Client: A single tryptophan sits in this site, at the end of a helix and close to a proline. The target is a GPW/gp25 family protein from Deefgea, possibly just one domain of it.

The target sequence is MDVTEIQSSEWSMALGQFDRVVEAFADVDQCLRIIIRTPKGSDPHRPLFGCDIWQHLDKPINQVRPLVIRELIDALSMWEPRIMLLRIEVEAADLHWLNFKIVWQPAAGGEPRQTEVFYRE

My starting design, an 89-residue minibinder, is NDLSLSSRFSAEYEPDELEFLYEVLERYKFLLKELKEEFKRFLKMIKESGSDDSKRNKRIEREYKERIKILKANIKQLEEKIKKMEEQQ

Modelled complex:
Amino acid sequence: MDVTEIQSSEWSMALGQFDRVVEAFADVDQCLRIIIRTPKGSDPHRPLFGCDIWQHLDKPINQVRPLVIRELIDALSMWEPRIMLLRIEVEAADLHWLNFKIVWQPAAGGEPRQTEVFYRE
Amino acid sequence: NDLSLSSRFSAEYEPDELEFLYEVLERYKFLLKELKEEFKRFLKMIKESGSDDSKRNKRIEREYKERIKILKANIKQLEEKIKKMEEQQ
Repeated sequence: MDVTEIQSSEWSMALGQFDRVVEAFADVDQCLRIIIRTPKGSDPHRPLFGCDIWQHLDKPINQVRPLVIRELIDALSMWEPRIMLLRIEVEAADLHWLNFKIVWQPAAGGEPRQTEVFYRE
Repeated sequence: NDLSLSSRFSAEYEPDELEFLYEVLERYKFLLKELKEEFKRFLKMIKESGSDDSKRNKRIEREYKERIKILKANIKQLEEKIKKMEEQQ
């Protein structure tokens, strides 16, 4: 098991420059997953980095969906400026899991792409 | 007339798509305003502190400027996309 590859992706995100990663679209999927799965305050050097969707998960999915979508828009637009968001779908994937389907296009131009993020509370 | 749930997701115009983009644009503009205000507060703080840690402060200042520049470009591109979609209706 090569744990270094996982840590390298997170370090690239933490140390990365938003503008430099535009040319490396292969990493965008991983960056989106990290932003979405990282609670704000988890990185003491960047206390605002991440996403606080966990605060909304005590509600039924239909009541929480608009709040989660807005939280995702804010977090992704703040921390992943290389993309332009086109659509976000939030679905209950299982009793304790959410599935986010993020449809985006490169800000520099290109075809729409989709990233799926499974999120467990 | 048996209007099913599928008729509410008609493809003739997908209000969710354009309405979603309007919301994204609103949030981008809000974030730009917040980022500019945060940048102003940072500049005031380093001026009032008299801090001589200019290398770190210059790096942070450069990062603020770059983030603002990129967000402005994204807003402009999104506005152009929205305009084209509105003209196609």

What does the interface look like?

Consultant: All structures and binding outcomes here are computational estimates, and none has been measured. The binder's second and third helices lie across a target helix, which carries I73, S77 and that tryptophan, W79, and a strand running from I83 to I88. Every change is in the binder, and each variant is compared with the current lead, initially your starting design.

Client: What about F to E at position 20, with I to W at position 70?

Consultant: That is computed to be strongly unfavorable, and no reliable pose emerges. In the lead, binder F20 nestles among target I69, I73 and L85 through I88, while binder I70 rests on target P81. A charge in that greasy pocket is a plausible culprit, though the bulky tryptophan may contribute.

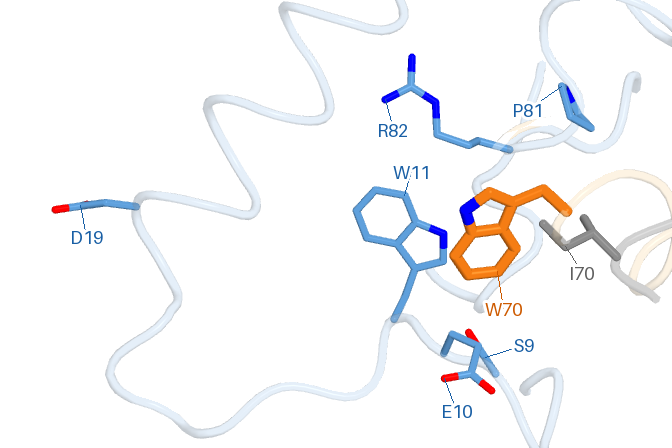
I to W at binder position 70 near target P81 and R82, with the old side chain gray, the new one orange and target residues blue. Throughout, dashed lines are the polar contacts of just the one model drawn; the text goes by what most predictions agree on, which may be fewer bonds.

Client: And E to W at position 23, plus L to W at position 78?

Consultant: The pair is computed to be unfavorable. Binder W23 lies against target P66, I69, R70 and I73 but gives up the salt bridge to R70. Binder W78 touches target L85 as well as M84, and the pose moves. The added surface apparently doesn't repay the disruption.

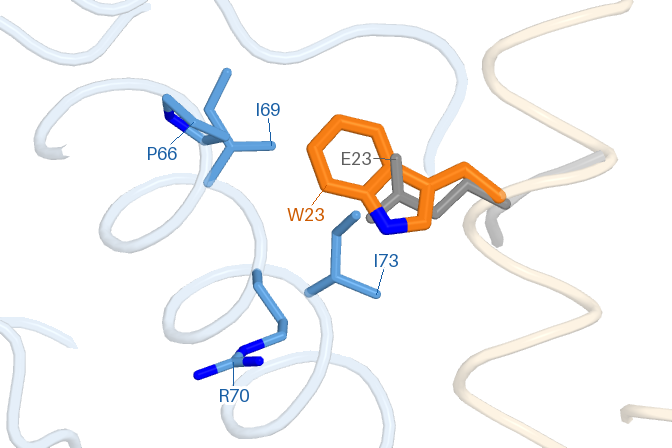
E to W at binder position 23, with target P66, I69, R70 and I73.

Client: Suppose we combine V to M at position 24, R to V at 67, I to W at 70 and N to V at 74?

Consultant: The computed effect is very unfavorable, leaving no dependable pose. The originals touch target I73, L85, M78 and P81. Valine cannot reproduce binder N74's side-chain hydrogen bond to the P81 backbone, but no single change can be blamed.

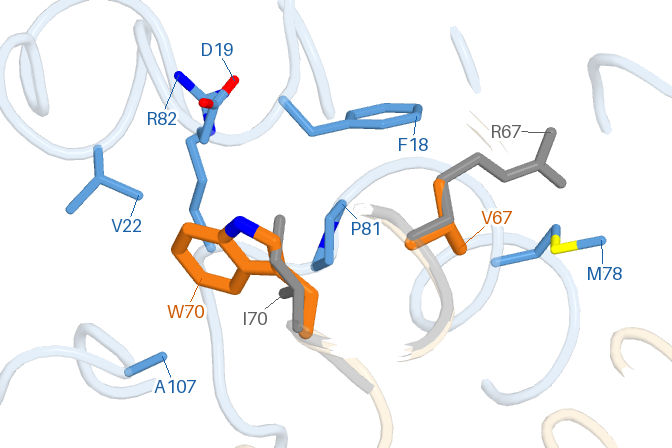
I to W at binder position 70 and R to V at 67, overlaid on the earlier pose near target M78, P81 and R82.

Client: How about F to Y at position 20, E to Y at 66, L to W at 78 and K to L at 81?

Consultant: This set is also computed to be strongly unfavorable, with no trustworthy placement. Tyrosine may push a hydroxyl into the nonpolar pocket, but the binder's contacts with target M84 and L86, from positions 78 and 81, are altered too. Binder E66 has no stable partner.

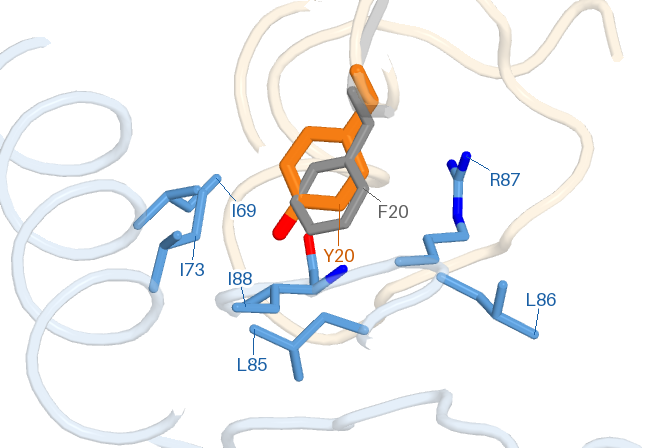
F to Y at binder position 20, overlaid on the earlier pose among target I69, I73 and L85 through I88.

Client: What of R to E at position 41, E to R at 66, L to A at 78 and E to K at 79?

Consultant: They are computed to be unfavorable together. The three charge reversals lie outside the interface, and binder A78 only grazes target M84. The pose shifts, bringing binder E14 near target E89, where repulsion may play a part.

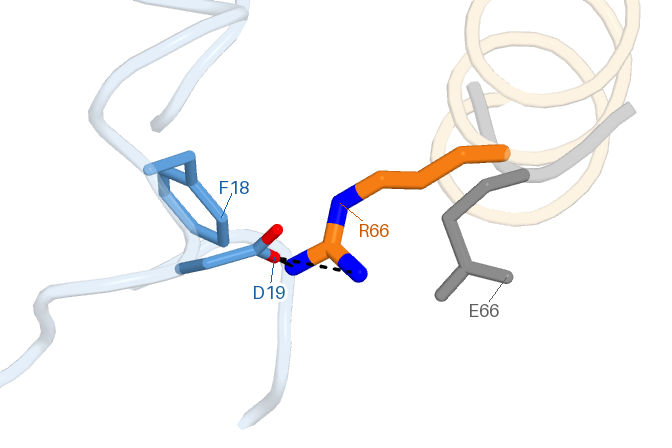
E to R at binder position 66 near target F18 and D19, with the old binder overlaid on the new pose.

Client: And R to Y at position 67, with L to F at 78?

Consultant: That variant is computed to be unfavorable. Binder Y67 trades packing on target M78 for a hydrogen bond to its backbone and contact with W11, L15 and P81, while binder F78 stays on M84. The binder shifts, and its L35 and E38 also reach target W11. New contacts alone don't ensure a better prediction.

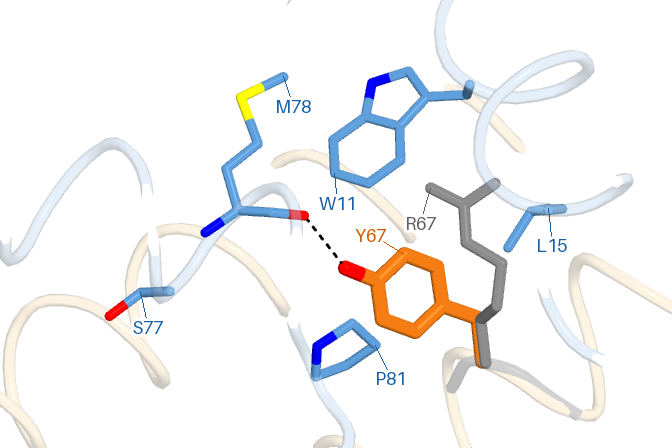
R to Y at binder position 67 near target W11, L15, M78 and P81, with the old binder overlaid on the new pose.

Client: What happens with F to D at position 9 and L to T at 31?

Consultant: This is computed to be strongly favorable and becomes the current lead. Binder L31 simply leans on target S77, whereas T31 hydrogen-bonds to it and also touches M78. A small hydroxyl side chain plausibly suits that serine. The pose adjusts, bringing binder Y28 onto target I73. Position 9, in the first helix, makes no lasting contact either way, though it could matter indirectly.

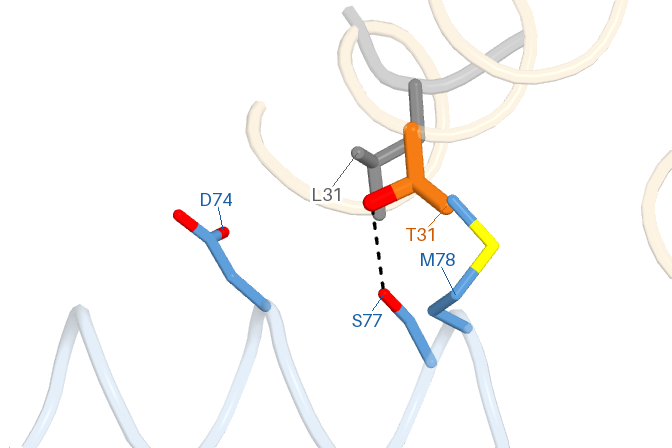
L to T at binder position 31, with target D74, S77 and M78.

Client: How do Y to P at position 28 and N to Y at 74 fare?

Consultant: They are computed to be highly unfavorable, and the pose becomes uncertain. In the lead, binder Y28 and N74 hydrogen-bond to the target backbone at L85 and P81. Proline probably distorts the second helix, and tyrosine may be too large for asparagine's place.

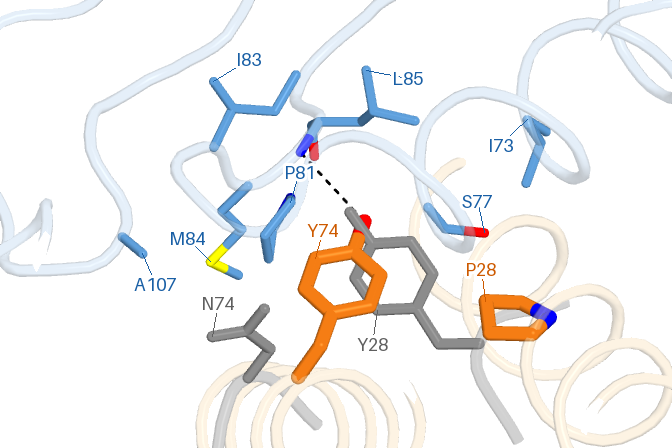
N to Y at binder position 74 and Y to P at 28, with target I73, S77, P81 and L85.

Client: And Y to S at position 13, plus E to R at 66?

Consultant: The pair is computed to be about neutral, so the lead stands. Binder Y13, in a loop, loses its contact with target R65, which seems dispensable. Position 66 remains free of the target.

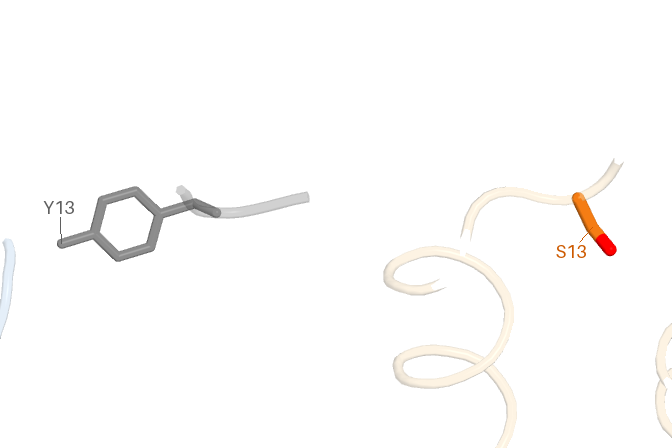
Y to S at binder position 13, with the old binder overlaid on the new pose and no target residue close enough to draw.

Client: What about F to A at position 20, R to K at 27, I to V at 70 and L to Q at 78?

Consultant: Together they are computed to be very unfavorable, without a credible pose. Alanine would leave the pocket around target I73 and L85 largely empty, although contacts with target D74, P81 and M84 are changed at the same time.

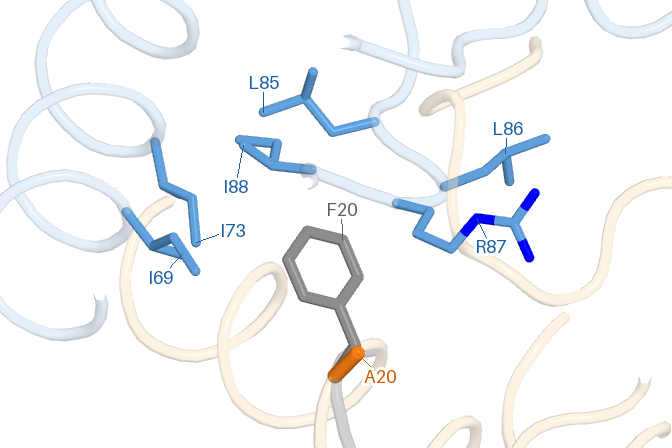
F to A at binder position 20, overlaid on the earlier pose among target I69, I73 and L85 through I88.

Client: Then R to Q at position 27, with E to N at 63?

Consultant: The result is computed to be strongly unfavorable. Binder R27 forms a salt bridge with target D74 and lies along I73 and R70, despite the latter's like charge. Glutamine keeps I73 but only hydrogen-bonds to D74 and leaves R70. Since position 63 doesn't engage the target, losing the arginine is the likelier cause.

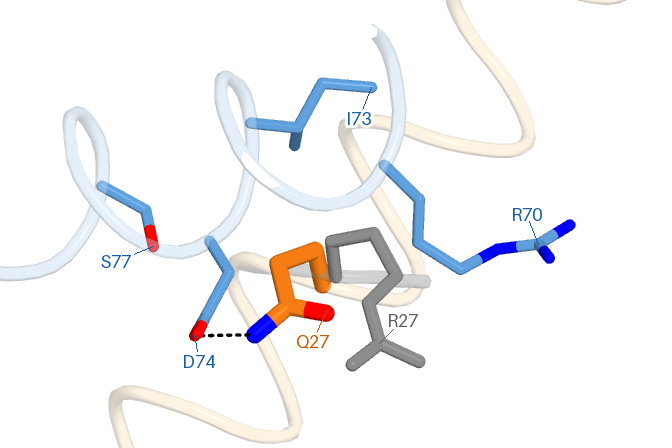
R to Q at binder position 27, with target R70, I73, D74 and S77.

Client: How about E to L at position 19, L to Q at 21, I to L at 70 and L to A at 78?

Consultant: These are computed to be favorable, and all four enter the current lead. Binder Q21 replaces packing on target L86 with hydrogen bonds to the L85 and L86 backbone, a natural fit for an exposed strand. Binder L70 adds target R82 to P81, and L19 has no steady partner. Binder A78 keeps target M84, which binder Y28 now reaches too, while binder V24 leaves L85. Alanine at 78 also appears in an unfavorable variant, so its own effect is unclear.

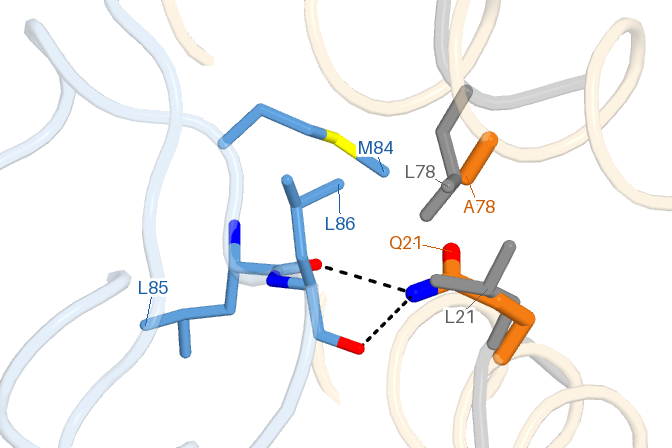
L to Q at binder position 21 and L to A at 78, with target M84, L85 and L86.

Client: And F to I at position 20, Y to F at 28, L to M at 35 and L to F at 70?

Consultant: That combination is computed to be severely unfavorable, with no well-defined pose. Everything stays hydrophobic, but position 20 loses its flat ring and position 28 the hydroxyl that can bond to target L85. Packing against target M78 and P81 may suffer as well.

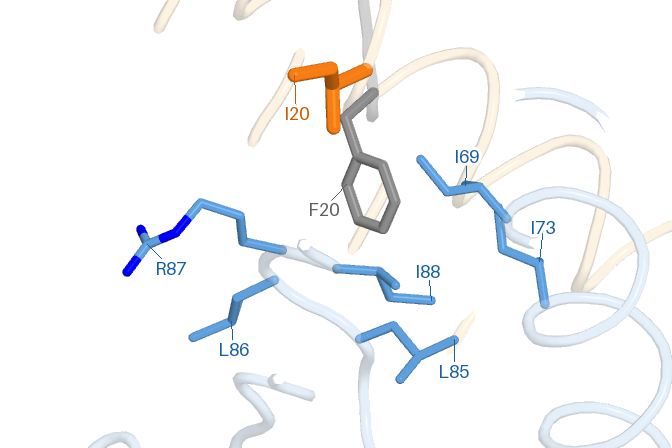
F to I at binder position 20, overlaid on the earlier pose among target I69, I73 and L85 through I88.

Client: What of L to G at position 3, R to I at 8, E to G at 23 and E to D at 34?

Consultant: They are computed to be very unfavorable, and the binder finds no reliable position. Of the four originals, only E23 engages the target appreciably. Glycine there removes the salt bridge to target R70 and may loosen the helix.

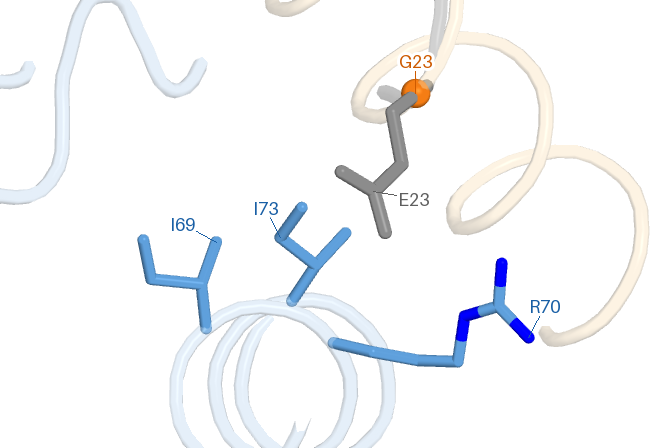
E to G at binder position 23, overlaid on the earlier pose near target I69, R70 and I73.

Client: Suppose we take R to L at position 8 and A to I at 73?

Consultant: That is computed to make little difference, and neither is kept. Position 8 stays clear of the target, and binder I73 just brushes target A107. A shifted pose puts binder V24 on target I73 and bonds binder Q77 to target Q105, without evident benefit.

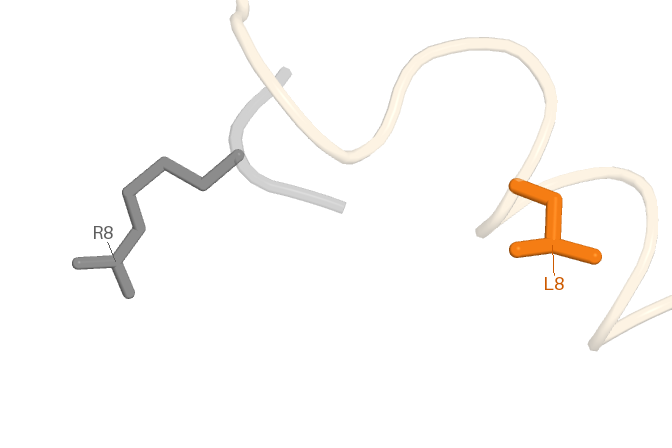
R to L at binder position 8, with the old binder overlaid on the new pose and no target residue close enough to draw.

Client: And E to D at position 23, E to Y at 38, R to F at 67 and A to K at 78?

Consultant: The set is computed to be strongly unfavorable, giving no convincing pose. Aspartate may fall short of target R70, and lysine may crowd M84. Phenylalanine cannot mimic binder R67, which in the lead bonds to the target M78 backbone and lies against W79 and P81. Binder E38 merely skims M78.

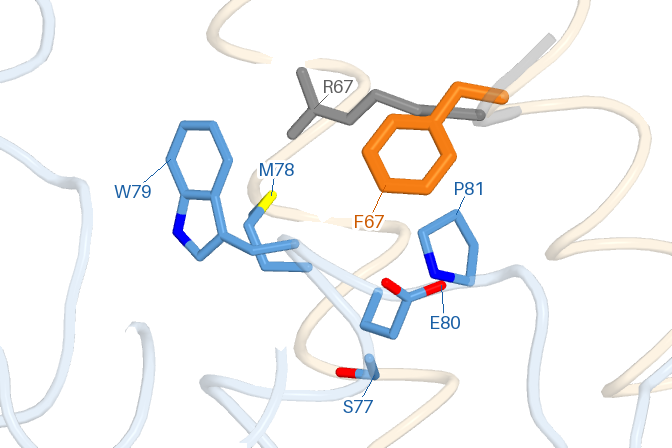
R to F at binder position 67, overlaid on the earlier pose near target M78, W79 and P81.

Client: What about Q to Y at position 21, with R to K at 27?

Consultant: This is computed to be unfavorable. Binder Y21 lies on target M84 and L86, keeping the backbone bond to L86 but not L85. Binder K27 retains the D74 salt bridge but leaves R70. As the pose moves, binder V24 gains packing, but binder T31 loses target S77 and binder Y28 loses I73, which may explain the decline.

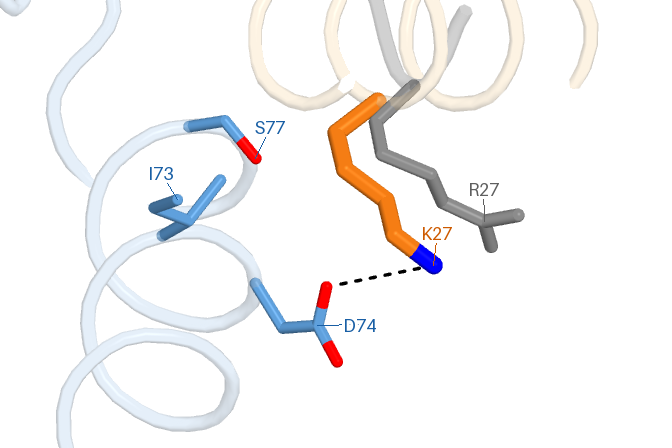
R to K at binder position 27 near target I73, D74 and S77, with the old binder overlaid on the new pose.

Client: Which design comes out best?

Consultant: The current lead, computed to be far more favorable than the start, with a confidently predicted interface. It carries F to D at position 9, E to L at 19, L to Q at 21, L to T at 31, I to L at 70 and L to A at 78.

Its sequence is NDLSLSSRDSAEYEPDELLFQYEVLERYKFTLKELKEEFKRFLKMIKESGSDDSKRNKRIEREYKERIKLLKANIKQAEEKIKKMEEQQ

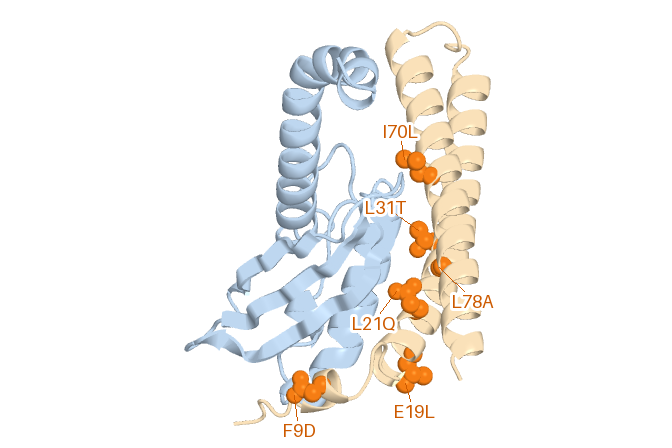
The whole final complex, with the target pale blue, the binder pale orange and side chains that differ from the start as orange spheres.

Client: So what does this target want from a binder?

Consultant: Since the changes come in groups, individual roles are inferences. The predictions favor phenylalanine at binder position 20, filling the pocket between target I69, I73 and the strand. Beside it they favor complementary charges with enough reach: binder E23 for target R70, and binder R27 for target D74. They also favor well-placed hydrogen bonds, from binder T31 to target S77 and from binder Q21, Y28, R67 and N74 to the target backbone between M78 and L86. Modest nonpolar side chains at binder positions 70 and 78 suit target P81 and M84.

They disfavor variants that replace F20, shorten E23 or R27, put proline or glycine in the second helix, or add aromatic bulk at binder positions 23, 67, 70, 74 or 78.